Client: My target is an Activator of Hsp90 ATPase homologue 1/2-like C-terminal domain-containing protein from Mucilaginibacter.

Its sequence is: MKDYEKSITVSNSSEEVYAAITQHIPDWWGDDFEGASAEVGDTYNIAFGNTKKTFEIIEAVPNKKVTWLCLKAYIDMDGLETKDEWVGTRIIWMISSNAESTQLTMLHQGLNKSVECYNICEPAWDYFMASIEAYLTIGTGTPYKKKVAKLEWEG

My starting minibinder, 89 residues long, is: QKKLFKFEQYQKALLTFKRAQAKVKKGATKEAVAYTREKISQLSDEKLREKLLRQVDKLEENINNPEKLQELLAKQIETAEQERNEYWP

Predicted complex (target, then binder):
């Protein structure tokens, strides 16, 4: 059973790619973000409406590797019997570069076809891997955005 | 599953319009319109695809007006983002 793995290749430096993962998660994944994501031992919370996840940074090798351990998860999707399947899984970011390009590979260790949410989580990761690619290449990603109060609409 | 399908289609559209907007900002207006038509034509939701291709036709009609292209693309980005969020899984 193969765990989710996806690679993108960009012309950015390894430093810029590393910064996207450690400092700019709100710009490509979700802006309802609290905490820190740069140093081993850092924890962060991220929310997508009622879907909520907590990660700890358990490995950080500058410009080469970052590993997130999922400490808590609640996936607010109707039809899921088990809503916390990400707990205990690891998201491993691997950066490899040469003079012309940088490859970013994400391996979600523990996320595979045997997991109930895979049919939802796999395509979601595909979209957010495209989002981080856009963030790196055109300066804007497609993160989940927390809704603004309705009164601004009506003004 | 229908909710995820709709999310997927609007997410693809959102990214397409953002990349097209970046091309217009660089002065590559013909490339932006061609890119947008190509990607929107690949959407698998037939009703959404046809609706958005009509918006691409509006972009093409304004290919020599970068300011209008920016206005039209910004509206499509806003709409796609709002629709995607309605179908968030």
């Amino acid at each position: 059973m193969k765990d989710y793995e996806k690679s993108i290749t960009v012309s950015n430096s390894s430093e810029e790619v590393y910064a996207a993962i450690t400092q700019h998660i709100p710009d490509w994944w979700g802006d309802d973000f609290e905490g820190a994501s740069a140093e081993v031992g850092d924890t962060y919370n991220i929310a997508f409406g009622n879907t909520k996840k907590t990660f700890e940074i358990i490995e950080a090798v500058p410009n080469k590797k970052v590993t997130w351990l999922c400490l808590k998860a609640y996936i607010d999707m109707d039809g899921l019997e088990t809503k916390d399947e990400w707990v205990g899984t690891r998201i491993i970011w691997m950066i490899s570069s040469n003079a012309e390009s940088t490859q970013l590979t994400m391996l979600h260790q523990g996320l595979n076809k045997s997991v109930e949410c895979y049919n939802i989580c796999e395509p979601a990761w595909d979209y957010f891997m495209a989002s981080i690619e856009a963030y790196l290449t055109i300066g804007t990603g497609t993160p989940y955005k927390k809704k603004v109060a309705k009164l601004e609409w009506e003004g | 599953q229908k909710k995820l399908f709709k999310f997927e289609q609007y997410q693809k559209a959102l990214l397409t319009f953002k990349r097209a907007q970046a091309k217009v900002k660089k002065g590559a207006t013909k490339e932006a319109v061609a890119y947008t038509r190509e990607k929107i034509s690949q959407l698998s939701d037939e009703k959404l695809r046809e609706k958005l291709l009509r918006q691409v036709d509006k972009l093409e009609e304004n290919i020599n007006n970068p300011e209008k292209l920016q206005e039209l693309l910004a509206k499509q980005i806003e709409t796609a983002e709002q629709e995607r969020n309605e179908y968030w899984p």

Where does it sit?

Consultant: Against a helical stretch and the long loop near the target's C-terminus. Binder helix 1 meets target Y127, I138 and T142, helix 4 follows the loop, and binder W88 rests against target F48, F128 and Y144. All structures and binding effects here are computed, and only experiments could confirm them.

Client: How would T79I/E86Q change the binder's engagement with the target?

Consultant: It strengthens predicted engagement. In helix 4, T79 has no lasting contact, whereas isoleucine packs against target L151 and W153, and binder Q82 gains target V148. Position 86 loses only a glancing contact with target K147. Added hydrophobic packing is the likely benefit, though the changes aren't separated. This becomes the reference, the best design so far, on which further changes are made.

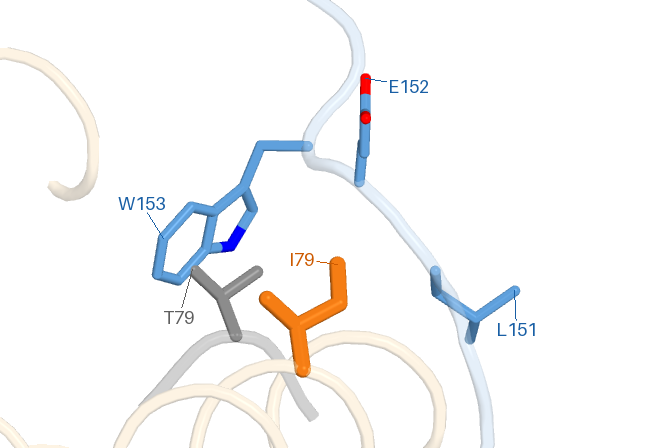
T79I beside target L151, E152 and W153, with the old side chain gray, the new one orange and target residues blue. In every panel, a dashed line is a polar contact in that particular model; the text follows the consensus of the predictions, so the two can differ.

Client: Would the binder bind better or worse after Q1W/N85Y?

Consultant: Much worse, by prediction, with no reliable pose, so the reference stays. Q1, at the binder's tip, has no steady partner, but N85 in helix 4 lies against target Y144 and hydrogen-bonds to the K145 backbone. Tyrosine may be too bulky there, although Q1W could contribute.

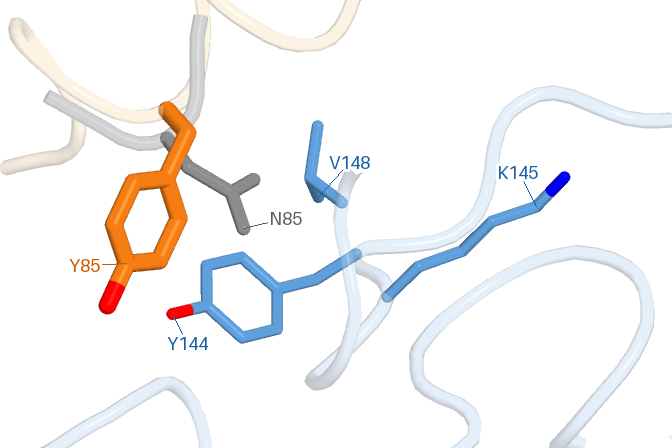
N85Y with target Y144, K145 and V148.

Client: Is binding lower or higher after E78K/R84Y?

Consultant: Predicted binding is far lower, and the binder can't be placed confidently. In the reference's helix 4, E78 leans on target L151, while R84 hydrogen-bonds to the backbone of target T142 and P143. Tyrosine can't reproduce arginine's several donors, but the charge reversal at 78 may also matter.

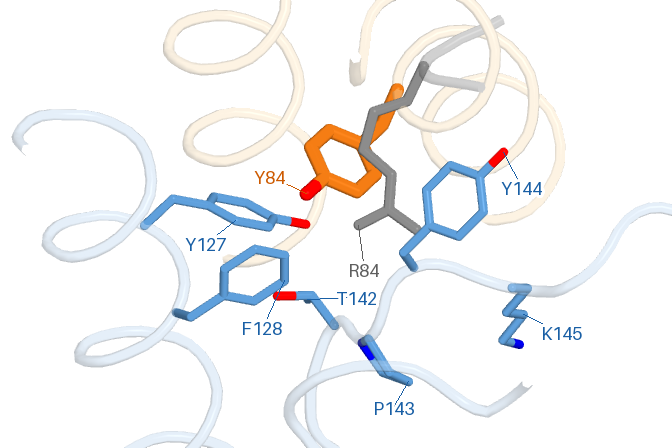
R84Y among target Y127, F128 and T142 through K145.

Client: What does Q76W/R84W do to the strength of the complex?

Consultant: It greatly weakens the modelled complex, leaving no trustworthy pose. Q76 in helix 4 only grazes target W153. Both this round and the previous one remove R84, which suggests its backbone bonds matter, though neither isolates it.

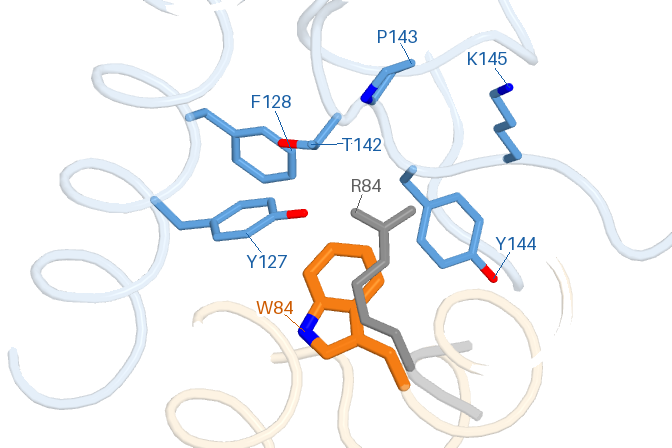
R84W among target Y127, F128 and T142 through K145.

Client: Would you classify binding after W88Y as increased, decreased or unchanged?

Consultant: Decreased, in the prediction. In the binder's closing loop, tyrosine meets the same target residues as tryptophan: F48, F128 and Y144. The larger tryptophan ring probably fills this aromatic pocket better, and it stays.

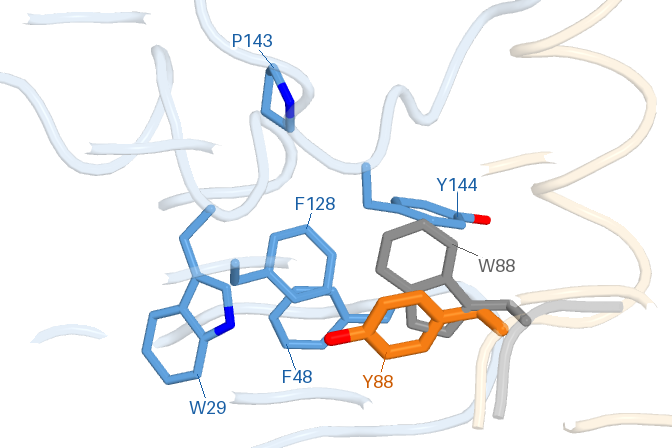
W88Y with target W29, F48, F128, P143 and Y144.

Client: How would L14S/K75E change engagement?

Consultant: It sharply weakens predicted engagement, and no dependable pose emerges. In the reference, L14 in helix 1 packs against target T142, and K75 in helix 4 forms a salt bridge with target E154. Serine offers less nonpolar surface and glutamate would face a like charge, so either could be responsible.

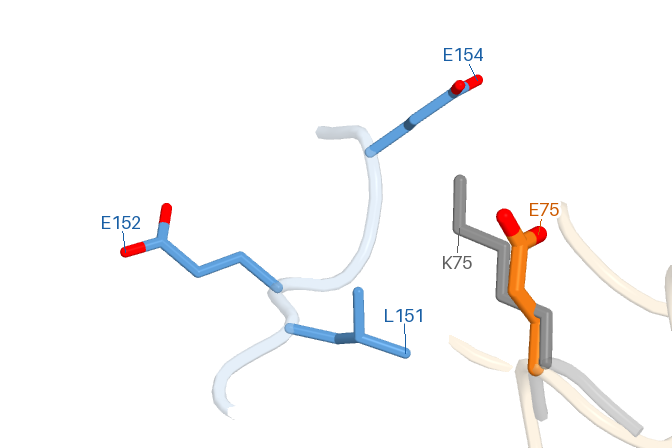
K75E near target L151, E152 and E154.

Client: Would it bind better or worse after R19Y?

Consultant: Far better, by prediction. Arginine in helix 1 contacts target I138, while tyrosine covers both A134 and I138. A flat, uncharged ring plausibly suits this nonpolar patch of helix. Elsewhere, binder Q82 gains target A149, and binder K18 stops packing against target T140. R19Y joins the reference.

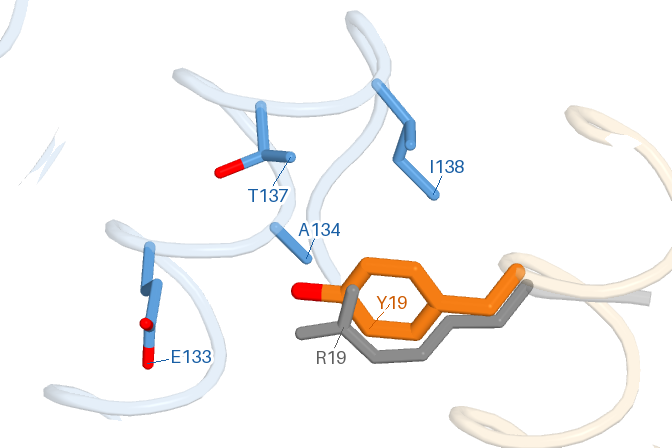
R19Y beside target E133, A134, T137 and I138.

Client: Is binding lower or higher after L15E/Q76M?

Consultant: It's expected to be lower. L15 in helix 1 skims target A130, A134 and T142. Glutamate brings charge to that largely nonpolar area, and binder Y19 loses its packing with target A134. M76 keeps contact with target W153 but lacks the hydrogen bond that Q76 now makes to it. Either loss could count, and neither change is kept.

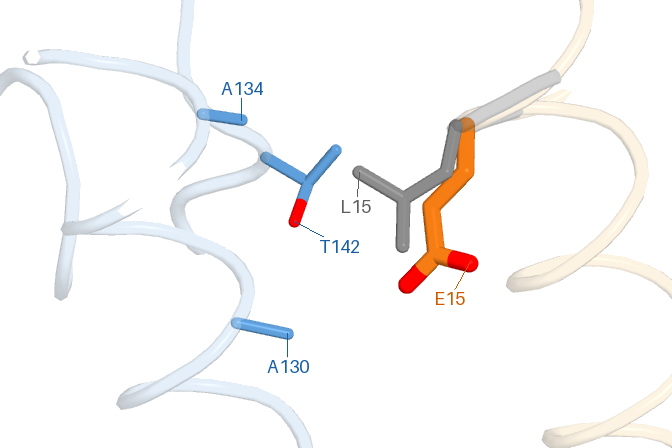
L15E near target A130, A134 and T142.

Client: What does Y19F/N85Y do to the complex's strength?

Consultant: It weakens the computed complex severely. F19 still covers target A134 and I138 and adds T137, while Y85, like asparagine in this reference, only brushes the target loop. But the pose shifts: binder K18 loses its bond to the target G141 backbone, and binder K51 and L52 leave target W153. N85Y is suspect, appearing in another large loss, but the missing hydroxyl at 19 isn't cleared.

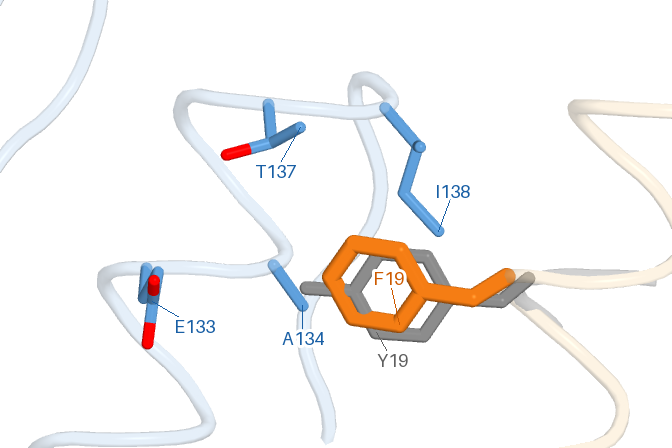
Y19F beside target E133, A134, T137 and I138.

Client: Is binding increased, decreased or unchanged with Y19E/K58E?

Consultant: Greatly decreased, as modelled. E19 keeps target I138 but loses A134. In helix 3, K58 hydrogen-bonds to the target E154 backbone, whereas E58 finds no stable partner. Both new acids lie near target glutamates, so repulsion may add to the cost.

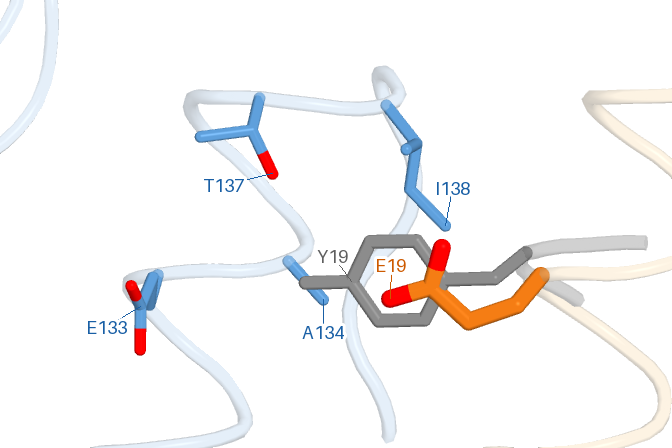
Y19E beside target E133, A134, T137 and I138.

Client: How would Y19E/N85S affect engagement?

Consultant: Predicted engagement is much weaker. S85 settles against target V148, but position 19 again gives up target A134. Losing the ring is a likely cause, though serine's share is unknown.

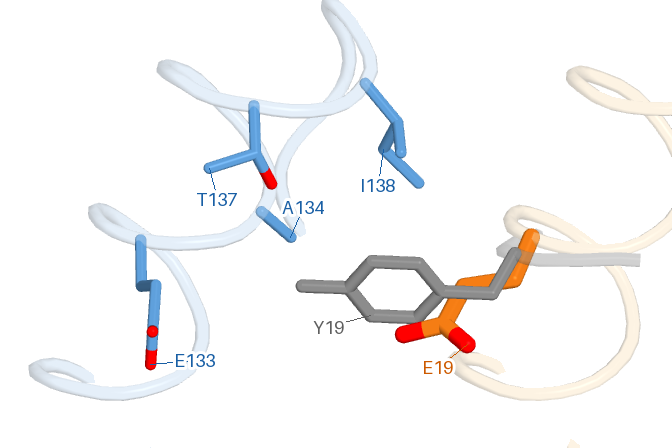
Y19E with target E133, A134, T137 and I138.

Client: Would it bind better or worse after E8D/Q76Y?

Consultant: Better, the prediction says. In helix 1, the shorter D8 preserves both the hydrogen bond and the packing with target Y127. Y76 gives up glutamine's hydrogen bond to target W153 but sets an aromatic ring against it, which may be the advantage. Binder K58 gains packing with target E154, while binder Q82 loses it with target L151. Credit can't be divided, and both changes enter the reference.

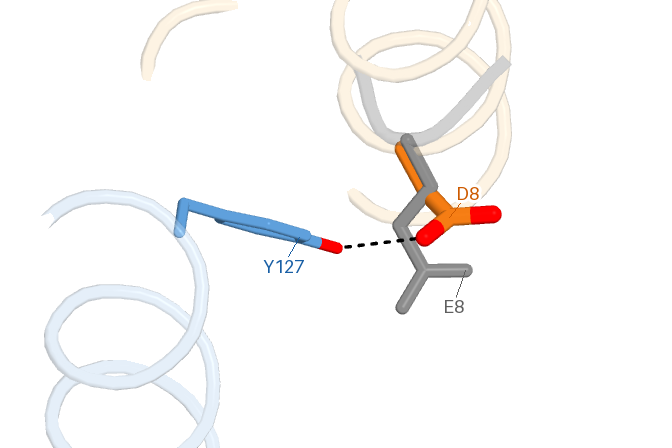
E8D beside target Y127.

Client: Is binding lower or higher after Y19E alone?

Consultant: Lower, as computed. Glutamate retains target I138 without A134, and binder E81 loses its salt bridge to target K145, although binder R54 gains a bond to the target G155 backbone. This isolates position 19 and supports the idea that the patch prefers a ring to a charge.

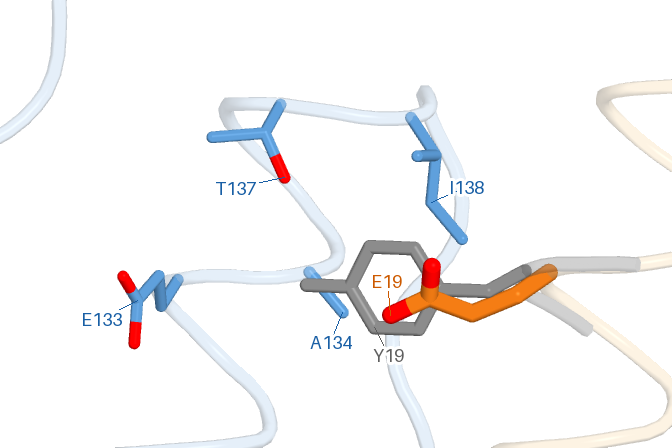
Y19E facing target E133, A134, T137 and I138.

Client: What does L52I do to the complex's strength?

Consultant: Nothing notable is predicted. Either side chain packs from helix 3 against target W153, as seems reasonable for residues of equal size and similar hydrophobicity. The reference keeps leucine.

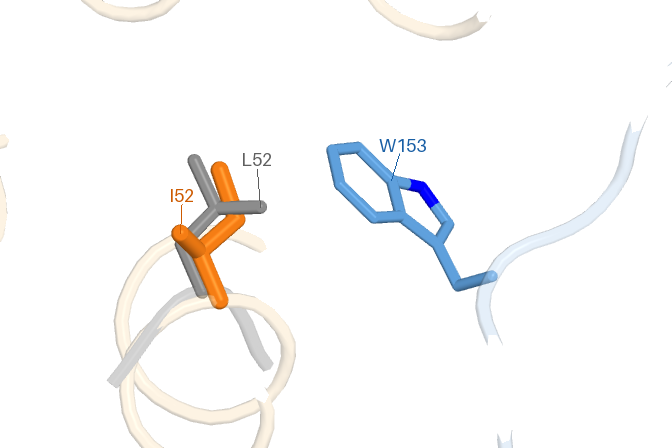
L52I beside target W153.

Client: How would you classify binding after L14Y/N85V?

Consultant: Strongly decreased in the prediction, with no convincing placement. In the reference, L14 rests on target T142 and N85 on target V148. Tyrosine may crowd the first site, while valine lacks the amide and suits a helix poorly. Their effects can't be separated.

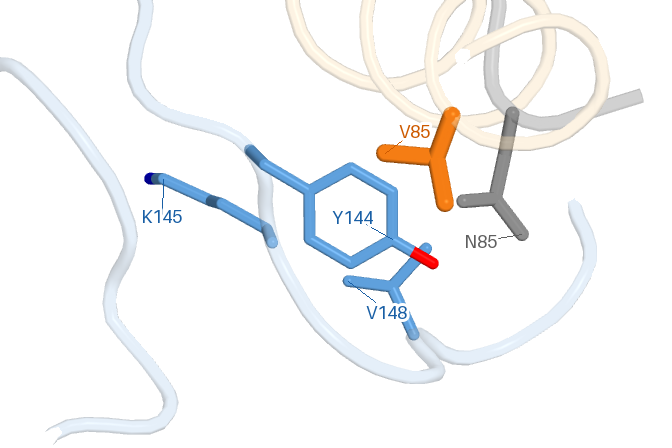
N85V near target Y144, K145 and V148.

Client: How would A22L/Q55E change engagement?

Consultant: It greatly weakens modelled engagement, and the contacts don't explain why. L22 in helix 1 still meets target I138. E55 in helix 3 keeps target W153 and the E154 backbone bond, even adding one to G155, though binder K58 loses its packing with target E154. Crowding at 22 or repulsion from the target's acidic tail are only guesses.

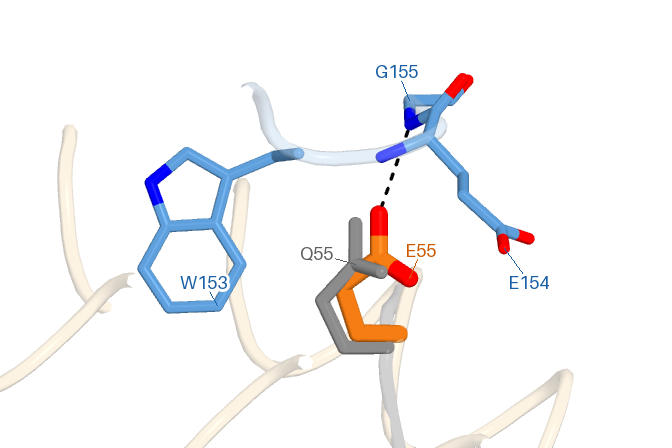
Q55E with target W153, E154 and G155.

Client: Would it bind better or worse after Y19F/A80F?

Consultant: Far worse, by prediction. F19 retains target A134 and I138. In helix 4, F80 presses on target W153, which alanine hardly reaches, but binder F17 loses W153, and binder K58 and I79 lose packing with target E154 and E152, respectively. The added ring may displace the tail, though Y19F could also contribute.

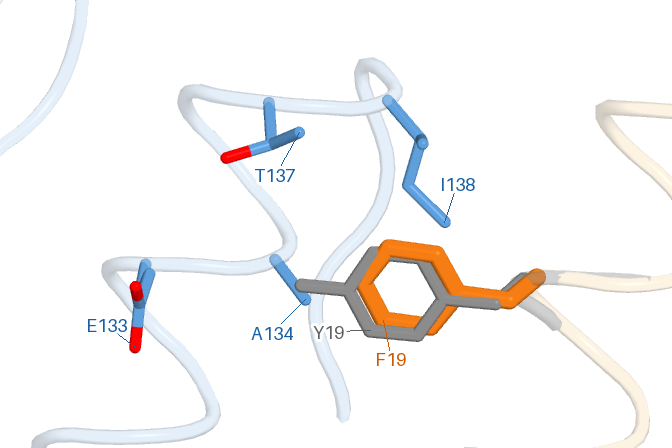
Y19F with target E133, A134, T137 and I138.

Client: Which design is best overall?

Consultant: The one carrying E8D/R19Y/Q76Y/T79I/E86Q. It has a confidently modelled interface and is predicted to bind far better than the start.

Its sequence is: QKKLFKFDQYQKALLTFKYAQAKVKKGATKEAVAYTREKISQLSDEKLREKLLRQVDKLEENINNPEKLQELLAKYIEIAEQERNQYWP

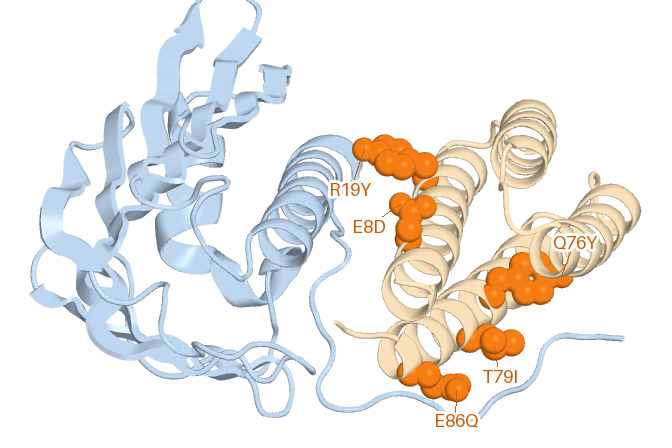
The final complex, with the target pale blue, the binder pale orange and side chains that differ from the start as orange spheres.

Client: So what does this target want from a binder?

Consultant: The predictions favor aromatic side chains on its nonpolar patches. Single changes support tyrosine at binder 19, over target A134 and I138, and tryptophan at 88, against target F48, F128 and Y144. Paired changes point to a hydrophobic cradle for target L151 and W153, using binder I79 and Y76 alongside F17 and either leucine or isoleucine at 52.

Around these, the favored design keeps binder L14 against target T142 and several polar anchors: an acid at 8 for target Y127, K75 for target E154, and R84 for the target loop's backbone.

The predictions disfavor arginine or glutamate at 19 and the smaller tyrosine at 88. Less certainly, because the evidence comes from paired changes, they argue against acids at binder 15, 55, 58 and 75, extra bulk at 22 and 80, phenylalanine at 19, and replacing L14, R84 or N85.